The surface this antibody covers is made of two short stretches of the target. One runs out of a helix into a loop carrying a glycine and a lysine, and the other, part loop and part helix, is rich in acidic side chains. They belong to subunit rpc9 of DNA-directed RNA polymerase III from Dictyostelium discoideum.

Here is the target: MKIIKKDKEEIITNFEVLQLLKHKRRIEEQVLLNEFVNNVIRYLETTPASKQTIESVKECKKSVTKLADTSGCKILTGEMLQILNIAPSSEVEVHLVIEDCEDRIDAKEVLKEIKNSLGEEAVIRDEDNL

And here is the starting antibody Fv: VH: QVQLQESGPGLVKPSETLSLTCTVSGFSIRYSYLHWVRQAPGKGLEWLGVIDAEGNAKYNTPFTSRLTISVDTSKNQFSLKLSSVTAADTAVYYCARPKRPGGIHWGQGTLVTVSS VL: EIVLTQSPDFQSVTPKEKVTITCRASQSIGTNLHWYQQKPDQSPKLLIKHASTLESGIPSRFSGSGSGTDFTLTINSLEAEDAATYYCQQKLGRRLTFGQGTKLEIK

Predicted starting complex, target first:
């Protein structure tokens, strides 16, 4: 695929997509579109986006960016997107979303900021679901 | 391992533009804030400015009218242009980047002499 | 904008003696202060990071202390090879700030 460059391309998080789709006005005659939107919402409800808020997303962006600036490192837009969409719960996962993390930023500190902003509610195996 | 290497003319005439390039190896400049620092003979270290890979630059106040820092991510390089130079601009010029967990990784430095 | 002021500007010191160099910040910077050694015709070399943490490969006779606005670099039992200029440095956001330097010479 060739990359088409534009003056304004916006990348939005899964949380932002979920919010837009939940508040999208439906046209009853668009049956296939409505079914597609429902399927996307159902998927996103299984991701960390379902546990996020406008405030938690803003705080995560702010605190991780501040940590990066202190470390002399720039967090790329795509890396921030993956942090928000994946909500890393371990240092290994932080290393997976931040390229060359060892040379750029302390993964422990990044994980701490993610937990402080997005919450410590990682997916916990529920004994009731076994 | 990360290396930074300055290159450019060692002699520049007064009133002309000083132009230097820093070539970075072992690390992608996409992730870093990239600095220029200089040191006049017998003088201290003087921060000139910083740029990121998106082209966002910040300059030390005395240089805002004469200094341009640019970046070329495809070559893993960033550059300095200092216009209207005088003898006071004679210095060793360093490129540098922050290093984790603290401090600065310095280039080798290149002497630029401004002389007729 | 933060200003770093070093003291003294110059010091001539007898070998084997203790040397103390100070750096004062114009406002609190926590422990975000680093010390460099620069010998003639060389790039600055990191000695101490975050006020007190010795960089790998640096002799243990070097130590740093302080927080807030007042910081100290100490060289215990000065050696001839320690004749150099010493700089403190901090980073606020993306701006770097250096002290004016302290030149040490051996008597």
């Amino acid at each position: 695929m060739k990359i088409i460059k534009k003056d304004k391309e916006e990348i939005i998080t899964n949380f932002e997509v979920l919010q837009l789709l939940k508040h999208k006005r439906r046209i009853e005659e668009q049956v296939l579109l409505n079914e597609f939107v429902n399927n996307v919402i159902r998927y996103l409800e299984t991701t960390p986006a379902s546990k996020q808020t406008i405030e938690s997303v803003k705080e995560c962006k702010k605190s991780v960016t501040k940590l990066a600036d202190t470390s002399g490192c720039k967090i790329l837009t795509g890396e921030m997107l993956q942090i928000l969409n994946i909500a890393p719960s371990s240092e290994v996962e932080v290393h997976l979303v931040i390229e060359d993390c060892e040379d750029r930023i302390d993964a422990k500190e990044v994980l701490k900021e993610i937990k402080n902003s997005l919450g410590e509610e990682a997916v916990i195996r529920d004994e009731d679901n076994l | 391992q990360v290396q930074l290497q300055e290159s450019g003319p060692g002699l520049v005439k007064p009133s002309e533009t000083l132009s230097l390039t820093c070539t970075v190896s072992g690390f992608s400049i996409r992730y870093s804030y990239l600095h220029w620092v200089r040191q006049a003979p017998g003088k201290g270290l003087e921060w000139l400015g910083v740029i990121d890979a998106e082209g966002n630059a910040k300059y030390n106040t005395p240089f805002t009218s004469r200094l341009t820092i640019s970046v070329d991510t495809s070559k893993n390089q960033f550059s300095l242009k200092l216009s209207s130079v005088t003898a006071a601009d004679t210095a060793v010029y360093y490129c540098a980047r922050p290093k984790r967990p603290g401090g600065i990784h310095w280039g080798q430095g290149t002497l630029v002499t401004v002389s007729s | 904008e933060i200003v770093l002021t070093q003291s003294p500007d110059f010091q001539s010191v007898t070998p084997k003696e203790k040397v103390t160099i100070t750096c004062r910040a114009s406002q609190s910077i926590g422990t975000n202060l680093h010390w460099y050694q620069q010998k003639p015709d060389q790039s600055p070399k990191l000695l101490i990071k975050h006020a007190s943490t010795l960089e790998s490969g640096i002799p243990s006779r070097f130590s740093g202390s302080g927080s807030g606005t007042d910081f100290t670099l100490t060289i215990n039992s000065l050696e001839a090879e320690d004749a150099a200029t010493y700089y403190c440095q901090q980073k606020l956001g993306r701006r770097l700030t250096f002290g004016q330097g302290t030149k040490l010479e051996i008597k």

Numbering runs sequentially along each chain. Every structure and outcome we discuss is computed, and none has been confirmed by experiment. We compare each variant with the template, meaning the best design so far.

## Variant 1: heavy-chain 31

Modeling suggests that with heavy-chain p.Tyr31Glu, in CDR-H1, the binder loses affinity. The tyrosine makes a backbone-to-backbone hydrogen bond with target Lys74, lies against Leu76, Glu99, Asp100 and Arg104, and hydrogen-bonds to Glu99. The glutamate cannot be placed reliably, but trading a broad ring for a negative charge beside acidic residues is a plausible cost. We keep the template.

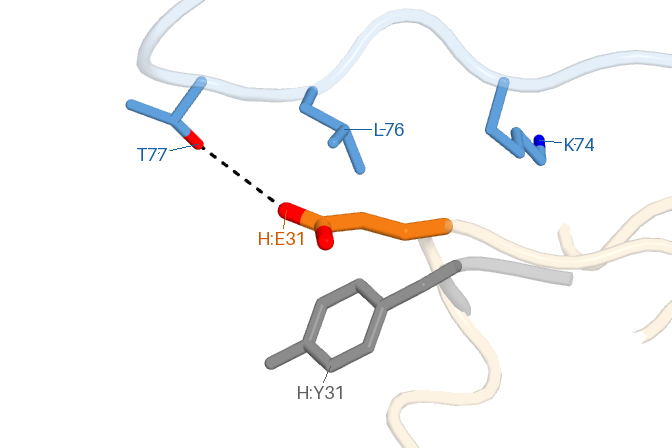
Heavy-chain p.Tyr31Glu, with the old binder laid onto the new pose, shows the old side chain in gray, the new in orange, and target Lys74, Leu76 and Thr77 in blue. Each close-up shows one of several predicted models, with close polar atoms joined by dashes; only those that persist from model to model count as bonds in the text.

## Variant 2: heavy-chain 100

Under heavy-chain p.Arg100Val, in CDR-H3, the interface is expected to be about as strong as before. The arginine hydrogen-bonds to the backbone of target Glu102 and rests against Glu102 and Ile105. Valine's placement is uncertain, so we cannot say what, if anything, replaces those contacts. Arginine stays.

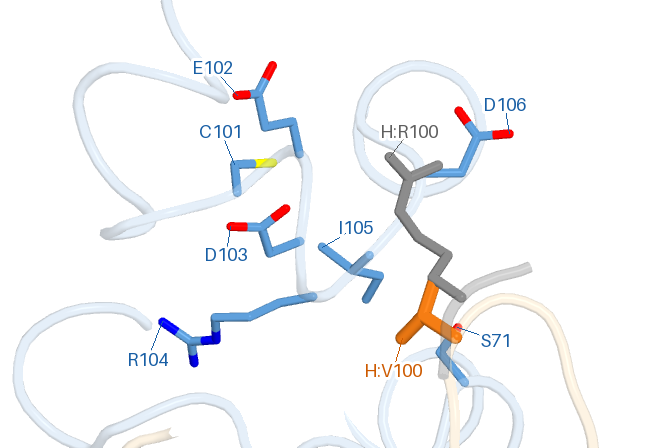
Heavy-chain p.Arg100Val is shown with target Ser71 and Cys101 through Asp106.

## Variant 3: heavy-chain 31

Heavy-chain p.Tyr31Asn gives a binder predicted to be looser than the template. Asparagine, which has no dependable pose, is probably too short to span target Leu76, Glu99 and Arg104 as tyrosine does. Since a neutral replacement also loses, the missing ring is a likelier shared cause than charge. Tyrosine stays.

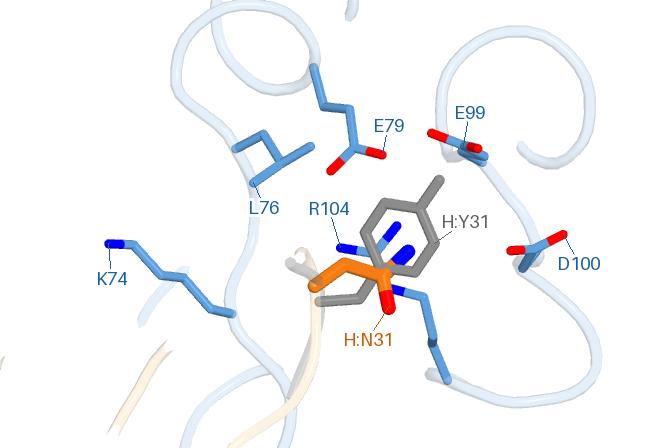
Heavy-chain p.Tyr31Asn is shown with target Lys74, Leu76, Glu99, Asp100 and Arg104.

## Variant 4: heavy-chain 98

According to the prediction, heavy-chain p.Pro98Lys, in CDR-H3, makes the binder worse at holding the target. Proline sits against target Gly72. The lysine's position is unresolved, so the contacts offer no firm explanation, and the template stands.

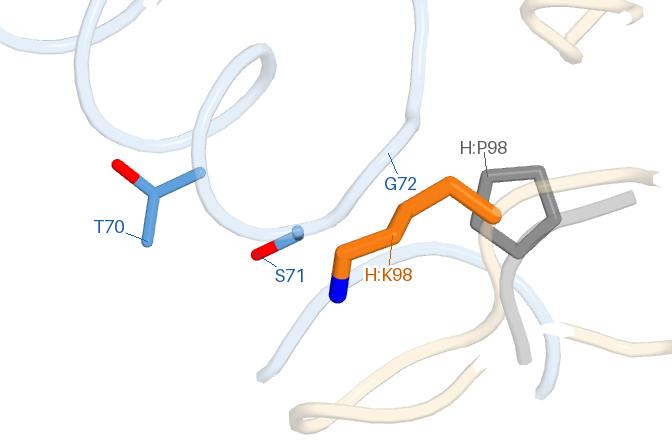
Heavy-chain p.Pro98Lys is shown with target Thr70, Ser71 and Gly72.

## Variant 5: heavy-chain 100

For heavy-chain p.Arg100Ile, computed affinity falls below the template's. Isoleucine cannot supply arginine's side-chain hydrogen bonding at target Glu102, but neither can valine, which is tolerated. Without a trustworthy pose for either, the difference is unexplained. We set the change aside.

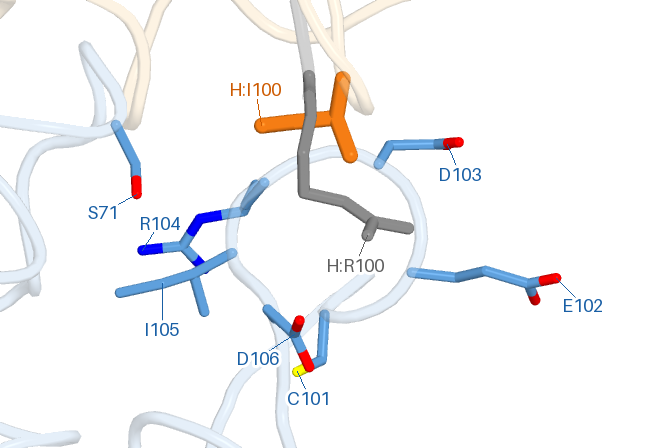
Heavy-chain p.Arg100Ile is shown with target Ser71 and Cys101 through Asp106.

## Variant 6: CDR-H3 and CDR-L3

Modeling suggests that with heavy-chain p.Arg100Leu + light-chain p.Lys91Ser + light-chain p.Arg94Ile, the binder roughly retains its affinity. Leucine gives up the hydrogen bond to target Glu102 and lies along Asp103, Arg104 and Ile105. The lysine hydrogen-bonds to the backbone of target Asp69 and Thr70, whereas serine only grazes Thr70. Isoleucine adds contact with target Asp69, while heavy-chain Tyr31 leaves target Asp100. Gains and losses may cancel, and none of these changes is adopted here.

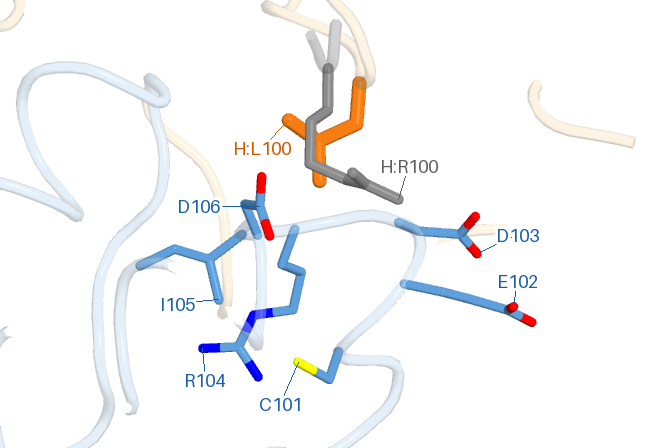
Heavy-chain p.Arg100Leu is shown with target Cys101 through Asp106.

## Variant 7: CDR-H1, CDR-H2 and CDR-L3

Under heavy-chain p.Ser32Phe + heavy-chain p.Glu54Asp + light-chain p.Lys91Ser, the interface is predicted to become far stronger. Where heavy-chain Ser32 just brushes target Gly72, phenylalanine packs against Cys73, Asp103 and Arg104, joining both stretches of the site. The shorter aspartate keeps the salt bridge to target Lys74, and light-chain Ser91 again gives up the lysine's hydrogen bonds.

Nearby, heavy-chain Arg97 gains a salt bridge to target Asp103, and heavy-chain Tyr33 and Arg100 gain packing, although heavy-chain Tyr31 loses its hydrogen bond to target Glu99 and its contact with Asp100. The ring filling unused space is our likeliest explanation, but no variant isolates it. All three changes enter the template.

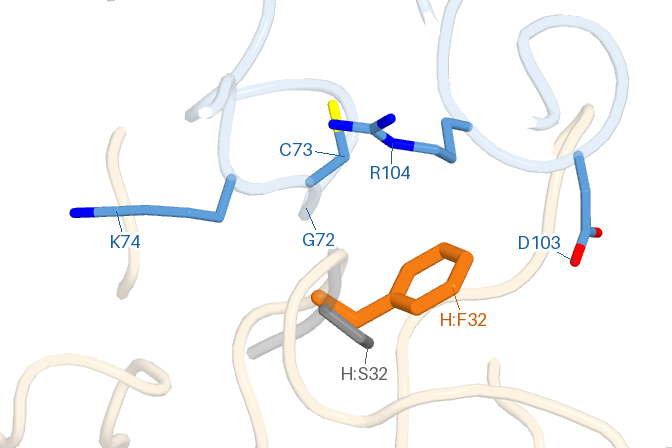
Heavy-chain p.Ser32Phe is shown with target Gly72, Cys73, Lys74, Asp103 and Arg104.

## Variant 8: heavy-chain 100

According to the prediction, heavy-chain p.Arg100Gly leaves the binder about as good at holding the target. Arginine's contacts along target Glu102 through Asp106 give way to a backbone-to-backbone hydrogen bond with Asp103. Heavy-chain Pro101 settles against target Asp103, and light-chain Ser91 against target Thr70. A closer approach of the loop may compensate for the missing side chain. The template is unchanged.

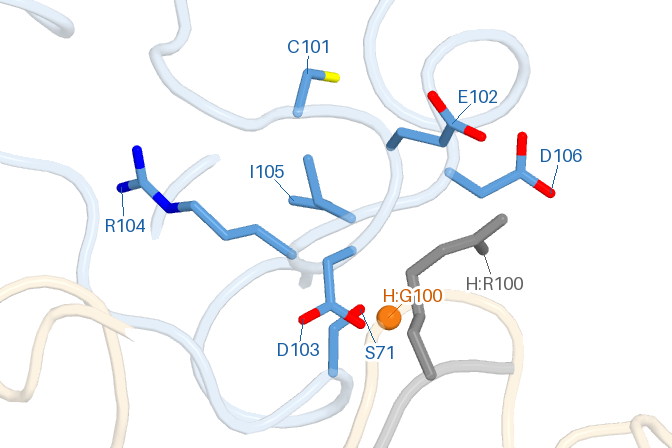
Heavy-chain p.Arg100Gly is shown with target Ser71 and Cys101 through Asp106.

## Variant 9: light-chain 92

Light-chain p.Leu92Gln, in CDR-L3, gives a binder predicted to be slightly tighter. Leucine has no consistent contact, and glutamine only just reaches target Thr70. A polar amide may suit this edge of the interface, though so faint a contact explains little. We carry glutamine forward.

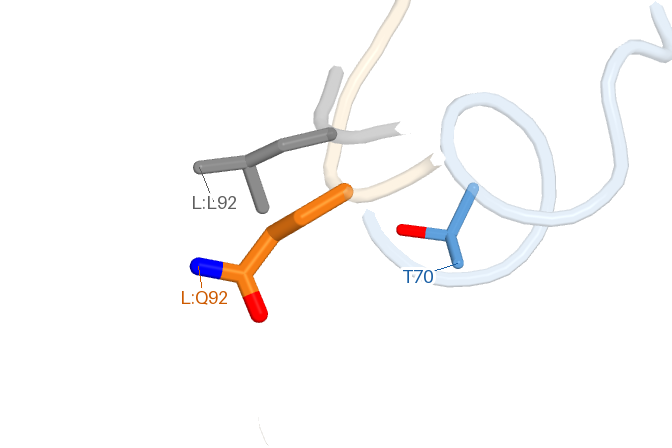
Light-chain p.Leu92Gln is shown with target Thr70.

## Variant 10: CDR-H2, CDR-H3 and CDR-L3

For heavy-chain p.Asp54Glu + heavy-chain p.Arg100Gly + light-chain p.Ser91Asn, computed affinity is diminished. Glutamate keeps the salt bridge to target Lys74, glycine again bonds to the Asp103 backbone, and asparagine bonds to the Thr70 backbone. However, packing is lost between heavy-chain Asp52 and target Lys74, and between light-chain Arg94 and target Asp69. Glycine alone is neutral in variant 8, so suspicion falls on the other changes or on the combination. We keep the template.

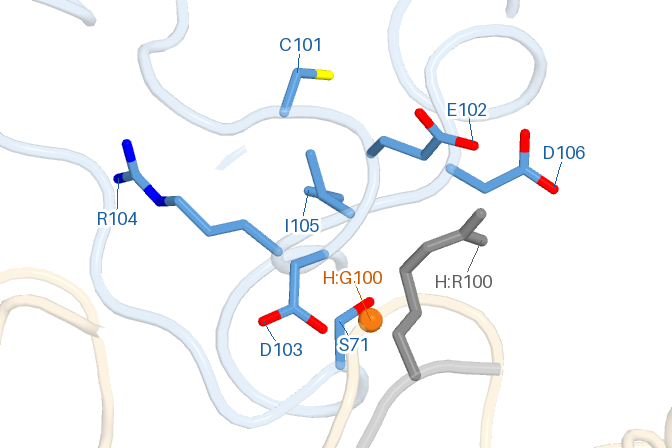
Heavy-chain p.Arg100Gly is shown in this combination with target Ser71 and Cys101 through Asp106.

## Variant 11: heavy-chain 33

Modeling suggests that with heavy-chain p.Tyr33Trp, in CDR-H1, affinity stays about the same. Both residues hydrogen-bond to target Asp69 and the Gly72 backbone. Tryptophan adds a bond to the Cys73 backbone but stops packing against Asp69 and Lys74, and heavy-chain Phe32 loses touch with target Cys73. Either hydrogen-bonding aromatic seems to serve, and tyrosine stays.

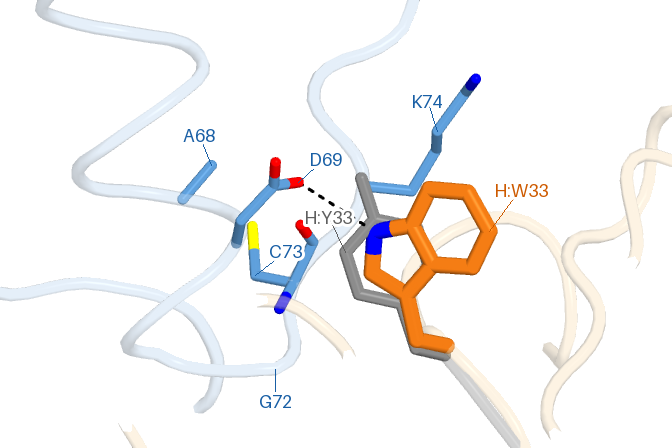
Heavy-chain p.Tyr33Trp is shown with target Ala68, Asp69, Gly72, Cys73 and Lys74.

## Variant 12: heavy-chain 98

Under heavy-chain p.Pro98Lys, the interface is expected to become slightly stronger. Proline touches only target Gly72, while lysine lies along Ser71 and Gly72 and hydrogen-bonds to the backbone of Asp69 and Thr70. Carbonyls at a helix end are natural partners for its positive charge.

Why does the same change lose in variant 4? That template has light-chain Lys91 bonded to the same backbone, so the two lysines may compete. This is an inference, since other positions differ too. Heavy-chain Lys98 joins the template.

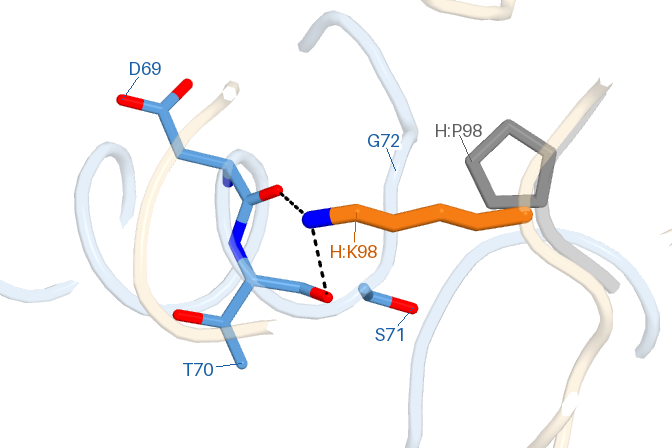
Heavy-chain p.Pro98Lys is shown with target Asp69 through Gly72.

## Variant 13: CDR-H2, CDR-H3 and CDR-L3

Heavy-chain p.Gly55Glu + heavy-chain p.Arg100Tyr + light-chain p.Arg94Ile gives a binder predicted to be on par with the template. Neither the glycine nor the glutamate engages the target steadily. Tyrosine spreads over target Glu102 through Asp106 without arginine's hydrogen bond, and isoleucine touches Asp69 without the salt bridge. Heavy-chain Phe32 and Arg97 both lose interactions with target Asp103. Broader packing may offset these losses, and the template stands.

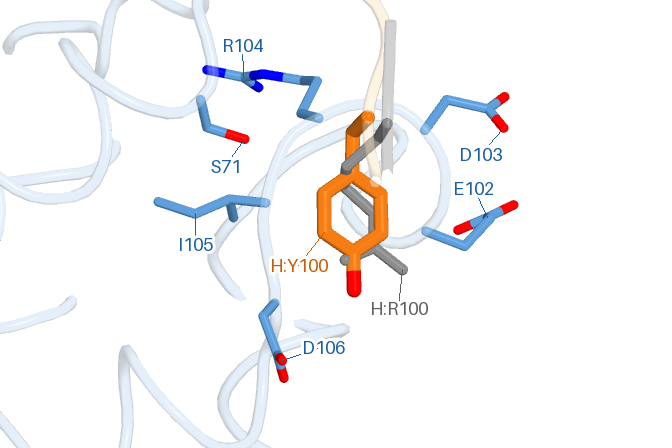
Heavy-chain p.Arg100Tyr is shown with target Ser71 and Glu102 through Asp106.

## Variant 14: CDR-H1, CDR-H3 and CDR-L3

According to the prediction, heavy-chain p.Phe32Gln + heavy-chain p.Lys98Gln + light-chain p.Ser91Asn makes the binder far worse at holding the target. Heavy-chain Gln32 merely skims target Gly72 and Cys73, no longer reaching Asp103 or Arg104. Heavy-chain Gln98 loses the bond to target Asp69 but keeps the one to the Thr70 backbone, which the asparagine also binds.

Heavy-chain Tyr31 loses packing against target Leu76 and Glu99, and heavy-chain Arg97 loses its salt bridge. New contacts, including a salt bridge from heavy-chain Arg30 to target Glu99, apparently cannot compensate. Removing the ring is a plausible cause, but we cannot separate the changes, and none is kept.

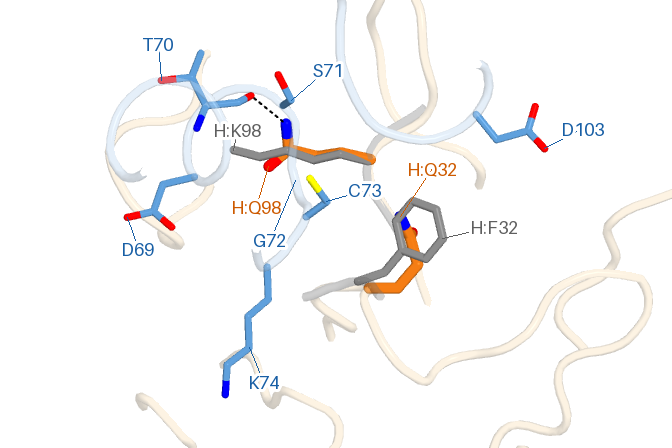
Heavy-chain p.Phe32Gln + p.Lys98Gln is shown with target Asp69 through Lys74 and Asp103.

## What this target asks of a binder

The best design is variant 12, predicted to bind far better than the start. It carries heavy-chain p.Ser32Phe + p.Glu54Asp + p.Pro98Lys and light-chain p.Lys91Ser + p.Leu92Gln.

Here is its sequence: VH: QVQLQESGPGLVKPSETLSLTCTVSGFSIRYFYLHWVRQAPGKGLEWLGVIDADGNAKYNTPFTSRLTISVDTSKNQFSLKLSSVTAADTAVYYCARKKRPGGIHWGQGTLVTVSS VL: EIVLTQSPDFQSVTPKEKVTITCRASQSIGTNLHWYQQKPDQSPKLLIKHASTLESGIPSRFSGSGSGTDFTLTINSLEAEDAATYYCQQSQGRRLTFGQGTKLEIK

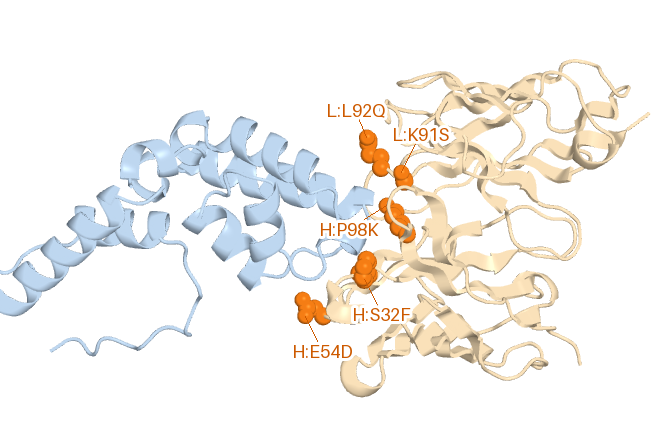
The whole final complex shows the target in pale blue and the binder in pale orange, with side chains that differ from the start as orange spheres.

The predictions favor an aromatic run in the heavy chain: Tyr31 over target Leu76 and Glu99, Phe32 linking target Cys73 to Asp103 and Arg104, and tyrosine or tryptophan at 33 bonding to target Asp69. Around it, the favored design matches charges, with heavy-chain Asp52 and Asp54 at target Lys74, heavy-chain Arg97 at target Asp103, and an apparently replaceable light-chain Arg94 at target Asp69.

At the target's helix end, the predictions slightly favor heavy-chain Lys98 in a design with a small serine at light-chain 91, and they lean toward glutamine at light-chain 92. Heavy-chain 100 tolerates several residues, though not isoleucine. They argue against smaller polar replacements for heavy-chain Tyr31 and, more tentatively, against removing the heavy-chain Phe32 ring, placing asparagine at light-chain 91, or directing two lysines at the same stretch of target backbone.